# Antibody mutations at the interface with the lichenan-specific phosphotransferase enzyme IIB component

The target, the lichenan-specific phosphotransferase enzyme IIB component from Bacillota: MKIVLCCAGGFSTTMLMDSMKNTIKKSEKLKEKDFKFIAIPVDILESEVEGCDAVVVGPQIAHKLDYIKSIIDPHEIPYVVVDKETYGKMDGATVLKKVLIECKKADMKKIK

The starting antibody Fv: VH: QVQLQESGPGLVKPSETLSLTCTVSGFSISDSTLHWVRQAPGKGLEWLGVIFFGQLTSYNTPFTSRLTISVDTSKNQFSLKLSSVTAADTAVYYCARLDDDSEMHWGQGTLVTVSS VL: EIVLTQSPDFQSVTPKEKVTITCRASQSAGSFLHWYQQKPDQSPKLLIKHNSILVSGIPSRFSGSGSGTDFTLTINSLEAEDAATYYCQQNYNYQMTFGQGTKLEIK

Predicted starting complex, target first:
Amino acid sequence: MKIVLCCAGGFSTTMLMDSMKNTIKKSEKLKEKDFKFIAIPVDILESEVEGCDAVVVGPQIAHKLDYIKSIIDPHEIPYVVVDKETYGKMDGATVLKKVLIECKKADMKKIK
Amino acid sequence: QVQLQESGPGLVKPSETLSLTCTVSGFSISDSTLHWVRQAPGKGLEWLGVIFFGQLTSYNTPFTSRLTISVDTSKNQFSLKLSSVTAADTAVYYCARLDDDSEMHWGQGTLVTVSS
Amino acid sequence: EIVLTQSPDFQSVTPKEKVTITCRASQSAGSFLHWYQQKPDQSPKLLIKHNSILVSGIPSRFSGSGSGTDFTLTINSLEAEDAATYYCQQNYNYQMTFGQGTKLEIK
Repeated sequence: MKIVLCCAGGFSTTMLMDSMKNTIKKSEKLKEKDFKFIAIPVDILESEVEGCDAVVVGPQIAHKLDYIKSIIDPHEIPYVVVDKETYGKMDGATVLKKVLIECKKADMKKIK
Repeated sequence: QVQLQESGPGLVKPSETLSLTCTVSGFSISDSTLHWVRQAPGKGLEWLGVIFFGQLTSYNTPFTSRLTISVDTSKNQFSLKLSSVTAADTAVYYCARLDDDSEMHWGQGTLVTVSS
Repeated sequence: EIVLTQSPDFQSVTPKEKVTITCRASQSAGSFLHWYQQKPDQSPKLLIKHNSILVSGIPSRFSGSGSGTDFTLTINSLEAEDAATYYCQQNYNYQMTFGQGTKLEIK
């Protein structure tokens, strides 16, 4: 599962990504080998859609959501916009949970 | 119109605590990534630390024991305290904001001199 | 920590010439390498963000290139107003860092 993270700065995106990775490490059900994380500026998102299973959008770039959707919607890639409180705490567990929920919804849509 | 302005004493005695305040307008501290950076006279830029959305702080490793970044969201201010200063802490101090387009916006800078 | 090393430290340049400044990172900075211009008694001014993206309002004679650990700022046809100190900066990981600076002077 390839998860692409887009935020305003690499520092905060990398911290959130590491919090998500740490959540997987502590999980009895999830395996690190099943996940690939990449942090990018939103400006290069189109180059990363190949094999992308979900996009995580930082709150500072939420106003660019229409642009992001123009890139990911043709590929039926689900997304999560992280709220400000979750981002300020670097709460990777909450973000990962939302990502997995959106991926499950997207898989169910394809089966129908 | 985003504005950042540093304020504080221009002279601090050795071993005392350097205190600076950044007053901001045009944005909310609780929605922002905010930095302190300094530049010693004739030297390069040195990152001191960051506060994310008024909550999580991270400090440059050499400063972790001496540096505190804090906020007062009711006044739209964030602050720097650097304890146990020496002449090596003489610098221009900048506050800065990483904006929504991933661009840094800097205050004017304020010179702090550490001298007896 | 990602250490950024610039080259050269100093360069004296004739107007209208091409200038190249390099920045080498001790480990990958990903797509999170930026270039600043600083003139005496002024705050740093962002020129290039994310390796190669020109900031709005910056002259097109400035360009950035590179990825991973090797990055370049290029000034095509230097102008007198470009005399300044230039810094690369990364915000990829837990530690934001700057290069040591490159001072450009006009001959």

Antibody residues carry a VH or VL label, target residues carry none, and numbering is sequential along each chain. All structures and effects on binding here are computed, not measured in a laboratory.

The site centres on the target loop running from Ala8 into a helix bearing Phe11, Met15 and Asp18. In the starting model, VH CDR2 packs around Phe11, VL CDR3 follows the helix, and VL Phe32 lies between the loop and Pro41. VH also reaches Gln60 and forms salt bridges with Lys64 and Lys84.

## VH Thr33Asn, VH Phe52Thr and VL Tyr94Trp

Judged against the starting design, these mutations together confer essentially no change in predicted binding. VH Asn33 hydrogen-bonds to Ser12 instead of Gln60, and VH Thr52 gives up most of the ring's packing. VL Trp94 lies against Phe11 and Met15 but loses the Asp18 hydrogen bond. New polar contacts elsewhere may offset the losses, and the starting design stays.

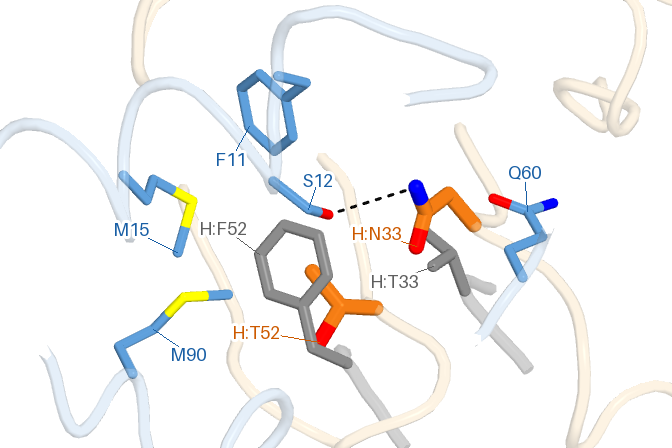
VH Phe52Thr and VH Thr33Asn near Phe11, Ser12 and Gln60, with old side chains gray, new ones orange and target residues blue. Here and below, any dashes link polar atoms that lie close in one sampled model; some don't hold up in repeat predictions, and the text doesn't count them.

## VL Tyr94Leu

Modeling suggests that this mutant loses affinity. The tyrosine packs against Met15 and hydrogen-bonds to Asp18. A leucine side chain cannot make that bond, a plausible cost, though the mutant cannot be placed reliably enough to check.

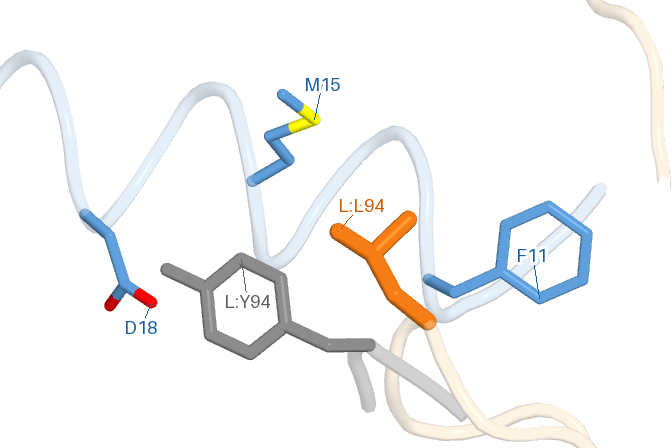
VL Tyr94Leu beside Phe11, Met15 and Asp18.

## VH Thr33Glu

With VH Thr33Glu applied, predicted binding is enhanced, and this becomes the best design so far. The contacts do not explain why. Threonine's hydrogen bond to Gln60 disappears, glutamate only grazes Ser12 and Gln60, and VH Leu98 and VH Asp100 lose their bonds to Gln60 too.

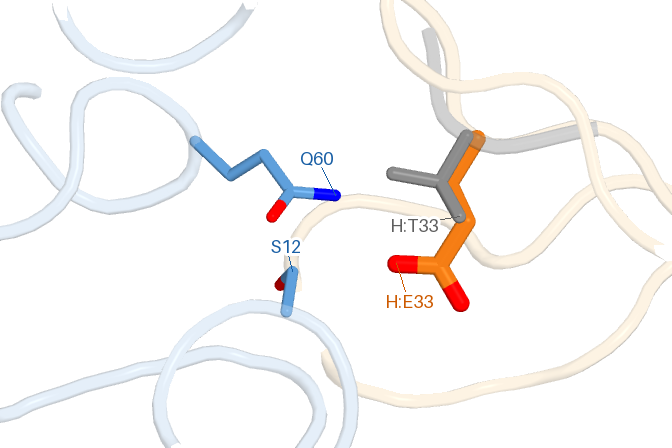
VH Thr33Glu with Ser12 and Gln60.

## VH Gln55Arg

One would expect this mutant to bind about as tightly as the best design so far. Arginine keeps glutamine's contact with Gly88 and adds a salt bridge to Glu85, which perhaps only repays the cost of desolvating the charges. Glutamine stays.

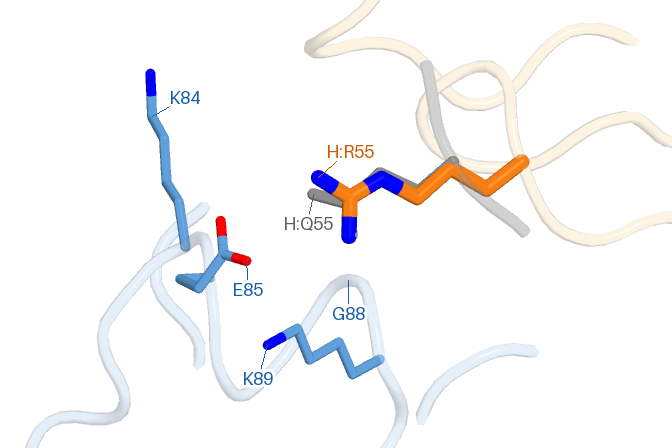
VH Gln55Arg near Glu85 and Gly88.

## VL Ile53Lys

Judged against the best design so far, VL Ile53Lys makes little difference to predicted binding and is not kept. Isoleucine rests against Asp43. Lysine offers a complementary charge but hardly reaches the carboxylate, and no salt bridge forms.

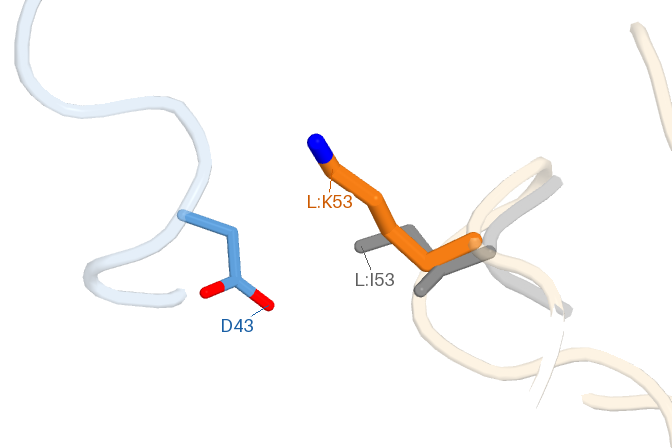
VL Ile53Lys beside Asp43.

## VL Phe32Ser

Modeling suggests a large loss of affinity upon VL Phe32Ser. The phenyl ring covers Gly9, Gly10, Ala39, Ile40 and Pro41, where the glycines leave backbone accessible to a flat side chain. The mutant yields no trustworthy structure, but serine is presumably much too small to cover this surface.

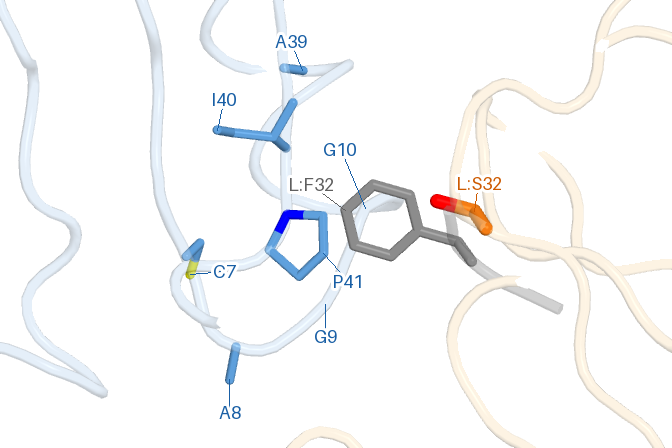
VL Phe32Ser with Gly9, Gly10, Ala39, Ile40 and Pro41.

## VL Phe32Leu

With leucine here, predicted binding is reduced, though less severely. It retains Gly10 and Pro41 but loses Gly9, Ala39 and Ile40, and neighbouring VL contacts with Pro41 and Asp43 also lapse. Hydrophobic bulk seems to do only part of the ring's job, so phenylalanine stays.

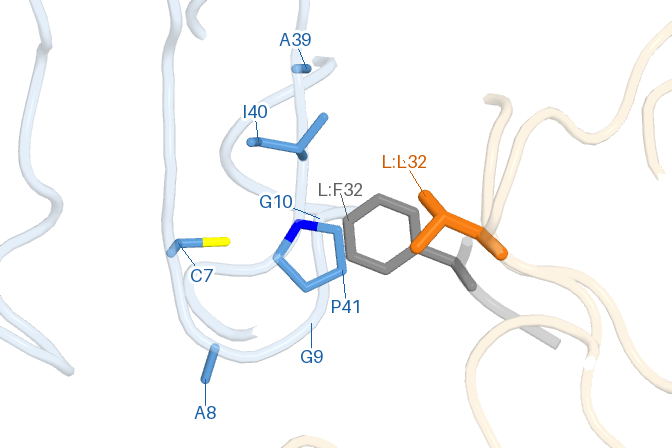
VL Phe32Leu between the Cys7–Gly10 and Ala39–Pro41 segments.

## VH Ser58Ala

One would expect VH Ser58Ala to leave binding about as tight as before. Both side chains touch Phe11, suggesting that the hydroxyl contributes little. Serine is retained.

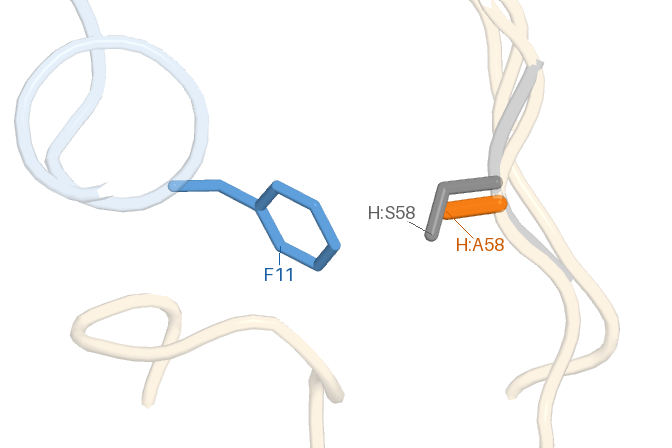
VH Ser58Ala next to Phe11.

## VL Asn91Asp

Judged against the best design so far, VL Asn91Asp confers greatly improved predicted binding and is carried forward with VH Thr33Glu. Asparagine bonds to Gly10 and Phe11 from backbone to backbone. Aspartate keeps the Phe11 bond, packs against Gly10 and engages that residue's backbone with its side chain.

In this enzyme family, the loop following the catalytic cysteine cradles a phosphoryl group. Its backbone amides may therefore suit a carboxylate particularly well. New backbone hydrogen bonds from VL Tyr94 to Thr14 and VH Leu56 to Gly88 may also help.

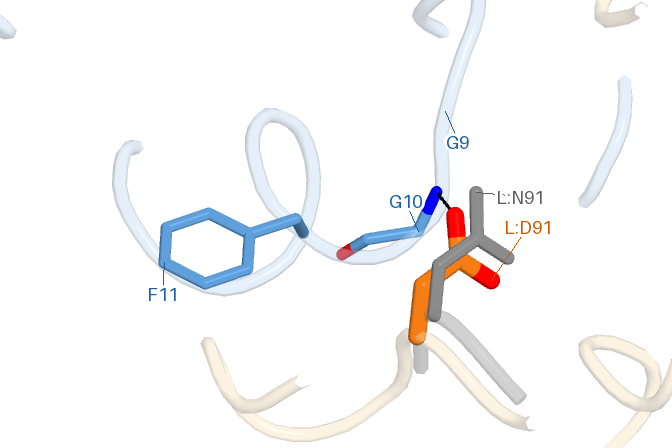
VL Asn91Asp with Gly9, Gly10 and Phe11.

## VL His50Trp

Modeling suggests that the antibody loses affinity with this mutation. Tryptophan keeps histidine's Pro41 contact and adds Asp43, but VL Tyr94 loses its contacts with Phe11 and Thr14. The larger ring may nudge VL away from the helix, and histidine stays.

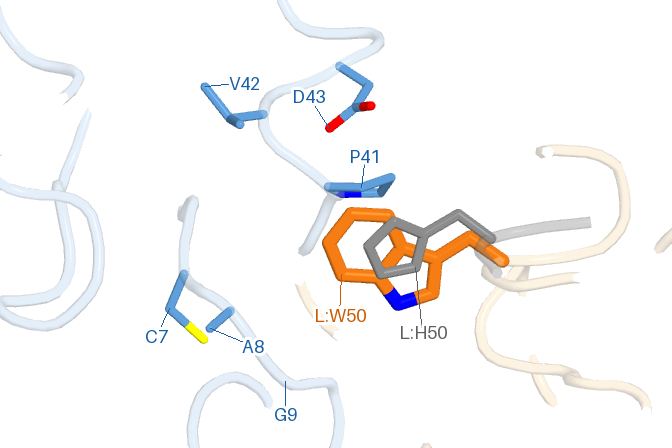
VL His50Trp near Pro41, Val42 and Asp43.

## VH Phe52Tyr

With VH Phe52Tyr applied, computed binding is reduced. Either ring packs against Phe11, Ser12, Met15 and Met90, but the mutant lacks the VH Leu56–Gly88 and VL Tyr94–Thr14 hydrogen bonds. Accommodating a hydroxyl in this largely nonpolar patch may disturb the surrounding fit.

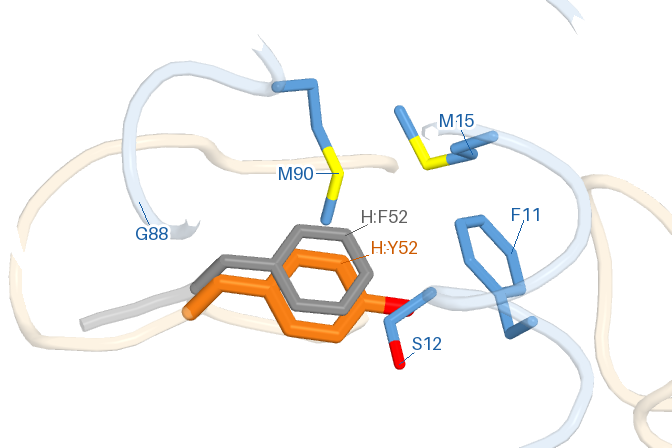
VH Phe52Tyr among Phe11, Ser12, Met15 and Met90.

## VH Gln55Glu

One would expect this mutant to bind about as well as the best design so far, which it does not replace. Its packing moves from Gly88 to Lys89 without a salt bridge, and VH Leu56 loses its bond to Gly88. Neither charge appears to offer an advantage here.

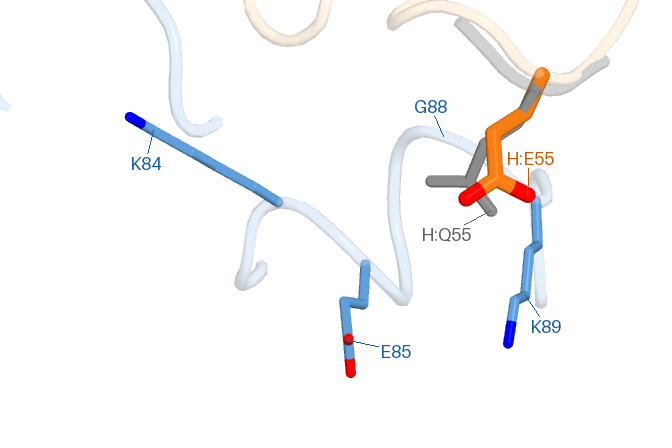
VH Gln55Glu near Gly88 and Lys89.

## VH Ser58Arg

Against the best design so far, VH Ser58Arg brings no appreciable change in predicted binding. Arginine meets Phe11 as serine and alanine do, perhaps through the base of its side chain. Serine again stays.

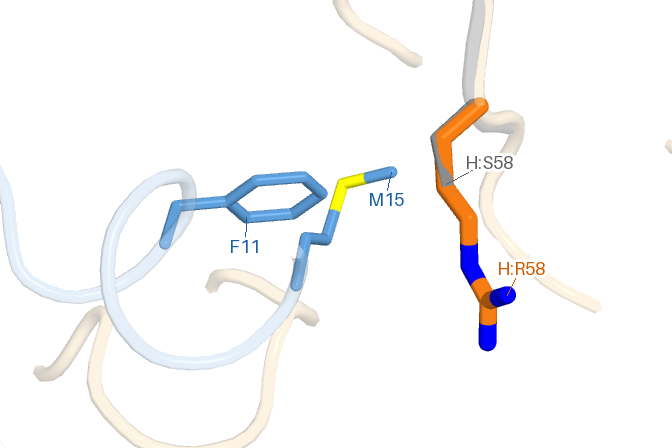
VH Ser58Arg with Phe11 and Met15.

## VH Phe52Leu, VH Asp100Asn and VL Tyr94Asn

Modeling suggests that this combination gains affinity, and all three mutations are kept. VH Leu52 holds Phe11 but releases Ser12, Met15 and Met90. VH Asn100 packs against Gln60, whereas aspartate lies against His63.

VL Asn94 gives up tyrosine's packing against Phe11 and Asp18, keeps the Thr14 and Met15 contacts, and hydrogen-bonds to Asp18 and the Met15 backbone. A short amide seems well matched to these polar groups, but no mutant isolates its contribution or those of its partners.

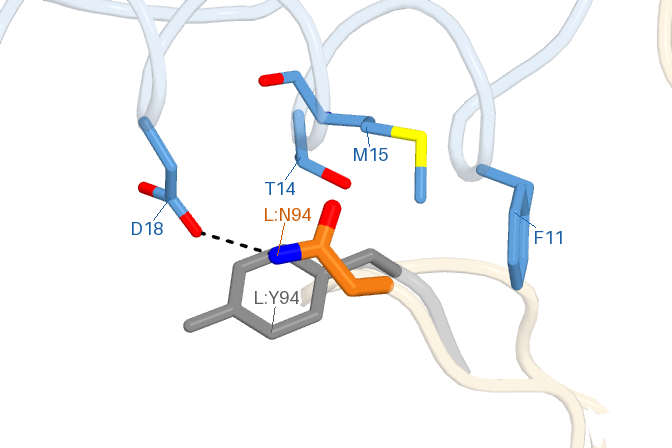
VL Tyr94Asn alongside Phe11, Thr14, Met15 and Asp18.

## VH Leu52Phe, VH Leu98His and VH Asp101Tyr

With these mutations applied, predicted binding is reduced, and none is kept. VH Phe52 regains Ser12, Met15 and Met90, and VH His98 touches Ala8 as leucine does. VH Tyr101 trades the Lys64 salt bridge for packing against His63. Losing that ion pair or placing a polar ring beside Ala8 could be costly, but the three effects cannot be separated.

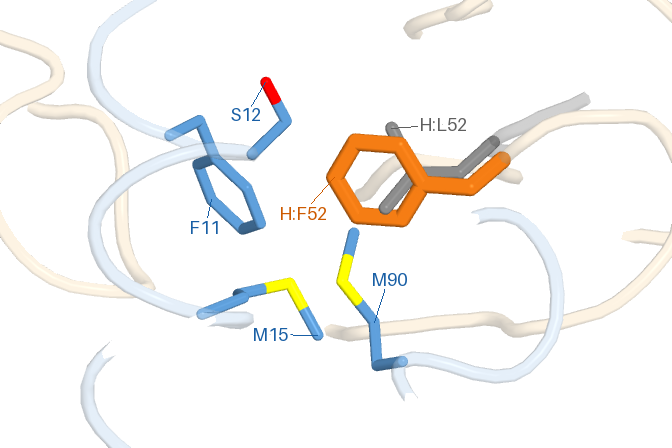
VH Leu52Phe with Phe11, Ser12, Met15 and Met90.

## The best design and what the target wants

The best design overall carries VH Thr33Glu, VH Phe52Leu, VH Asp100Asn, VL Asn91Asp and VL Tyr94Asn. It is predicted to bind far better than the start, with a confidently modelled interface.

Its sequence: VH: QVQLQESGPGLVKPSETLSLTCTVSGFSISDSELHWVRQAPGKGLEWLGVILFGQLTSYNTPFTSRLTISVDTSKNQFSLKLSSVTAADTAVYYCARLDNDSEMHWGQGTLVTVSS VL: EIVLTQSPDFQSVTPKEKVTITCRASQSAGSFLHWYQQKPDQSPKLLIKHNSILVSGIPSRFSGSGSGTDFTLTINSLEAEDAATYYCQQDYNNQMTFGQGTKLEIK

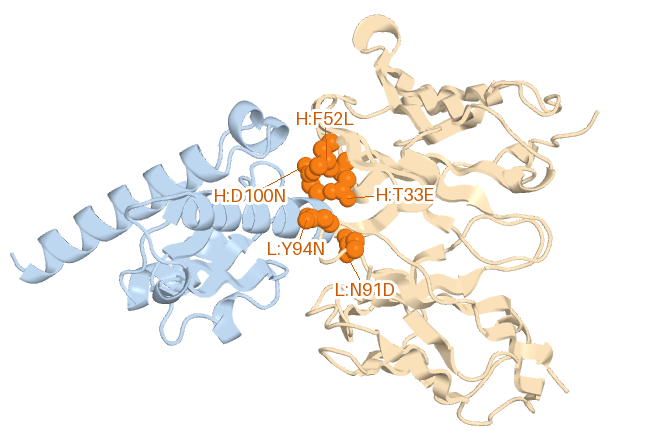
The final complex, with the target pale blue, the antibody pale orange and side chains that differ from the start as orange spheres.

The predictions most strongly favor aspartate at VL 91, facing the Gly10 backbone, and phenylalanine at VL 32, spanning the glycine loop and Ala39–Pro41. They also prefer glutamate to threonine at VH 33, for unclear reasons. Along the helix, they favor a nonpolar side chain at VH 52 against Phe11 and a hydrogen-bonding one at VL 94 near Asp18, although VH Leu52, VL Asn94 and VH Asn100 are supported only as a set. The salt bridge from VH Asp101 to Lys64 is probably worth preserving.

The changes to avoid are shrinking VL 32, or introducing tryptophan at VL 50, tyrosine at VH 52 or leucine at VL 94. VH 55, VH 58 and VL 53 tolerate the substitutions tried, but added charge there brings no predicted gain.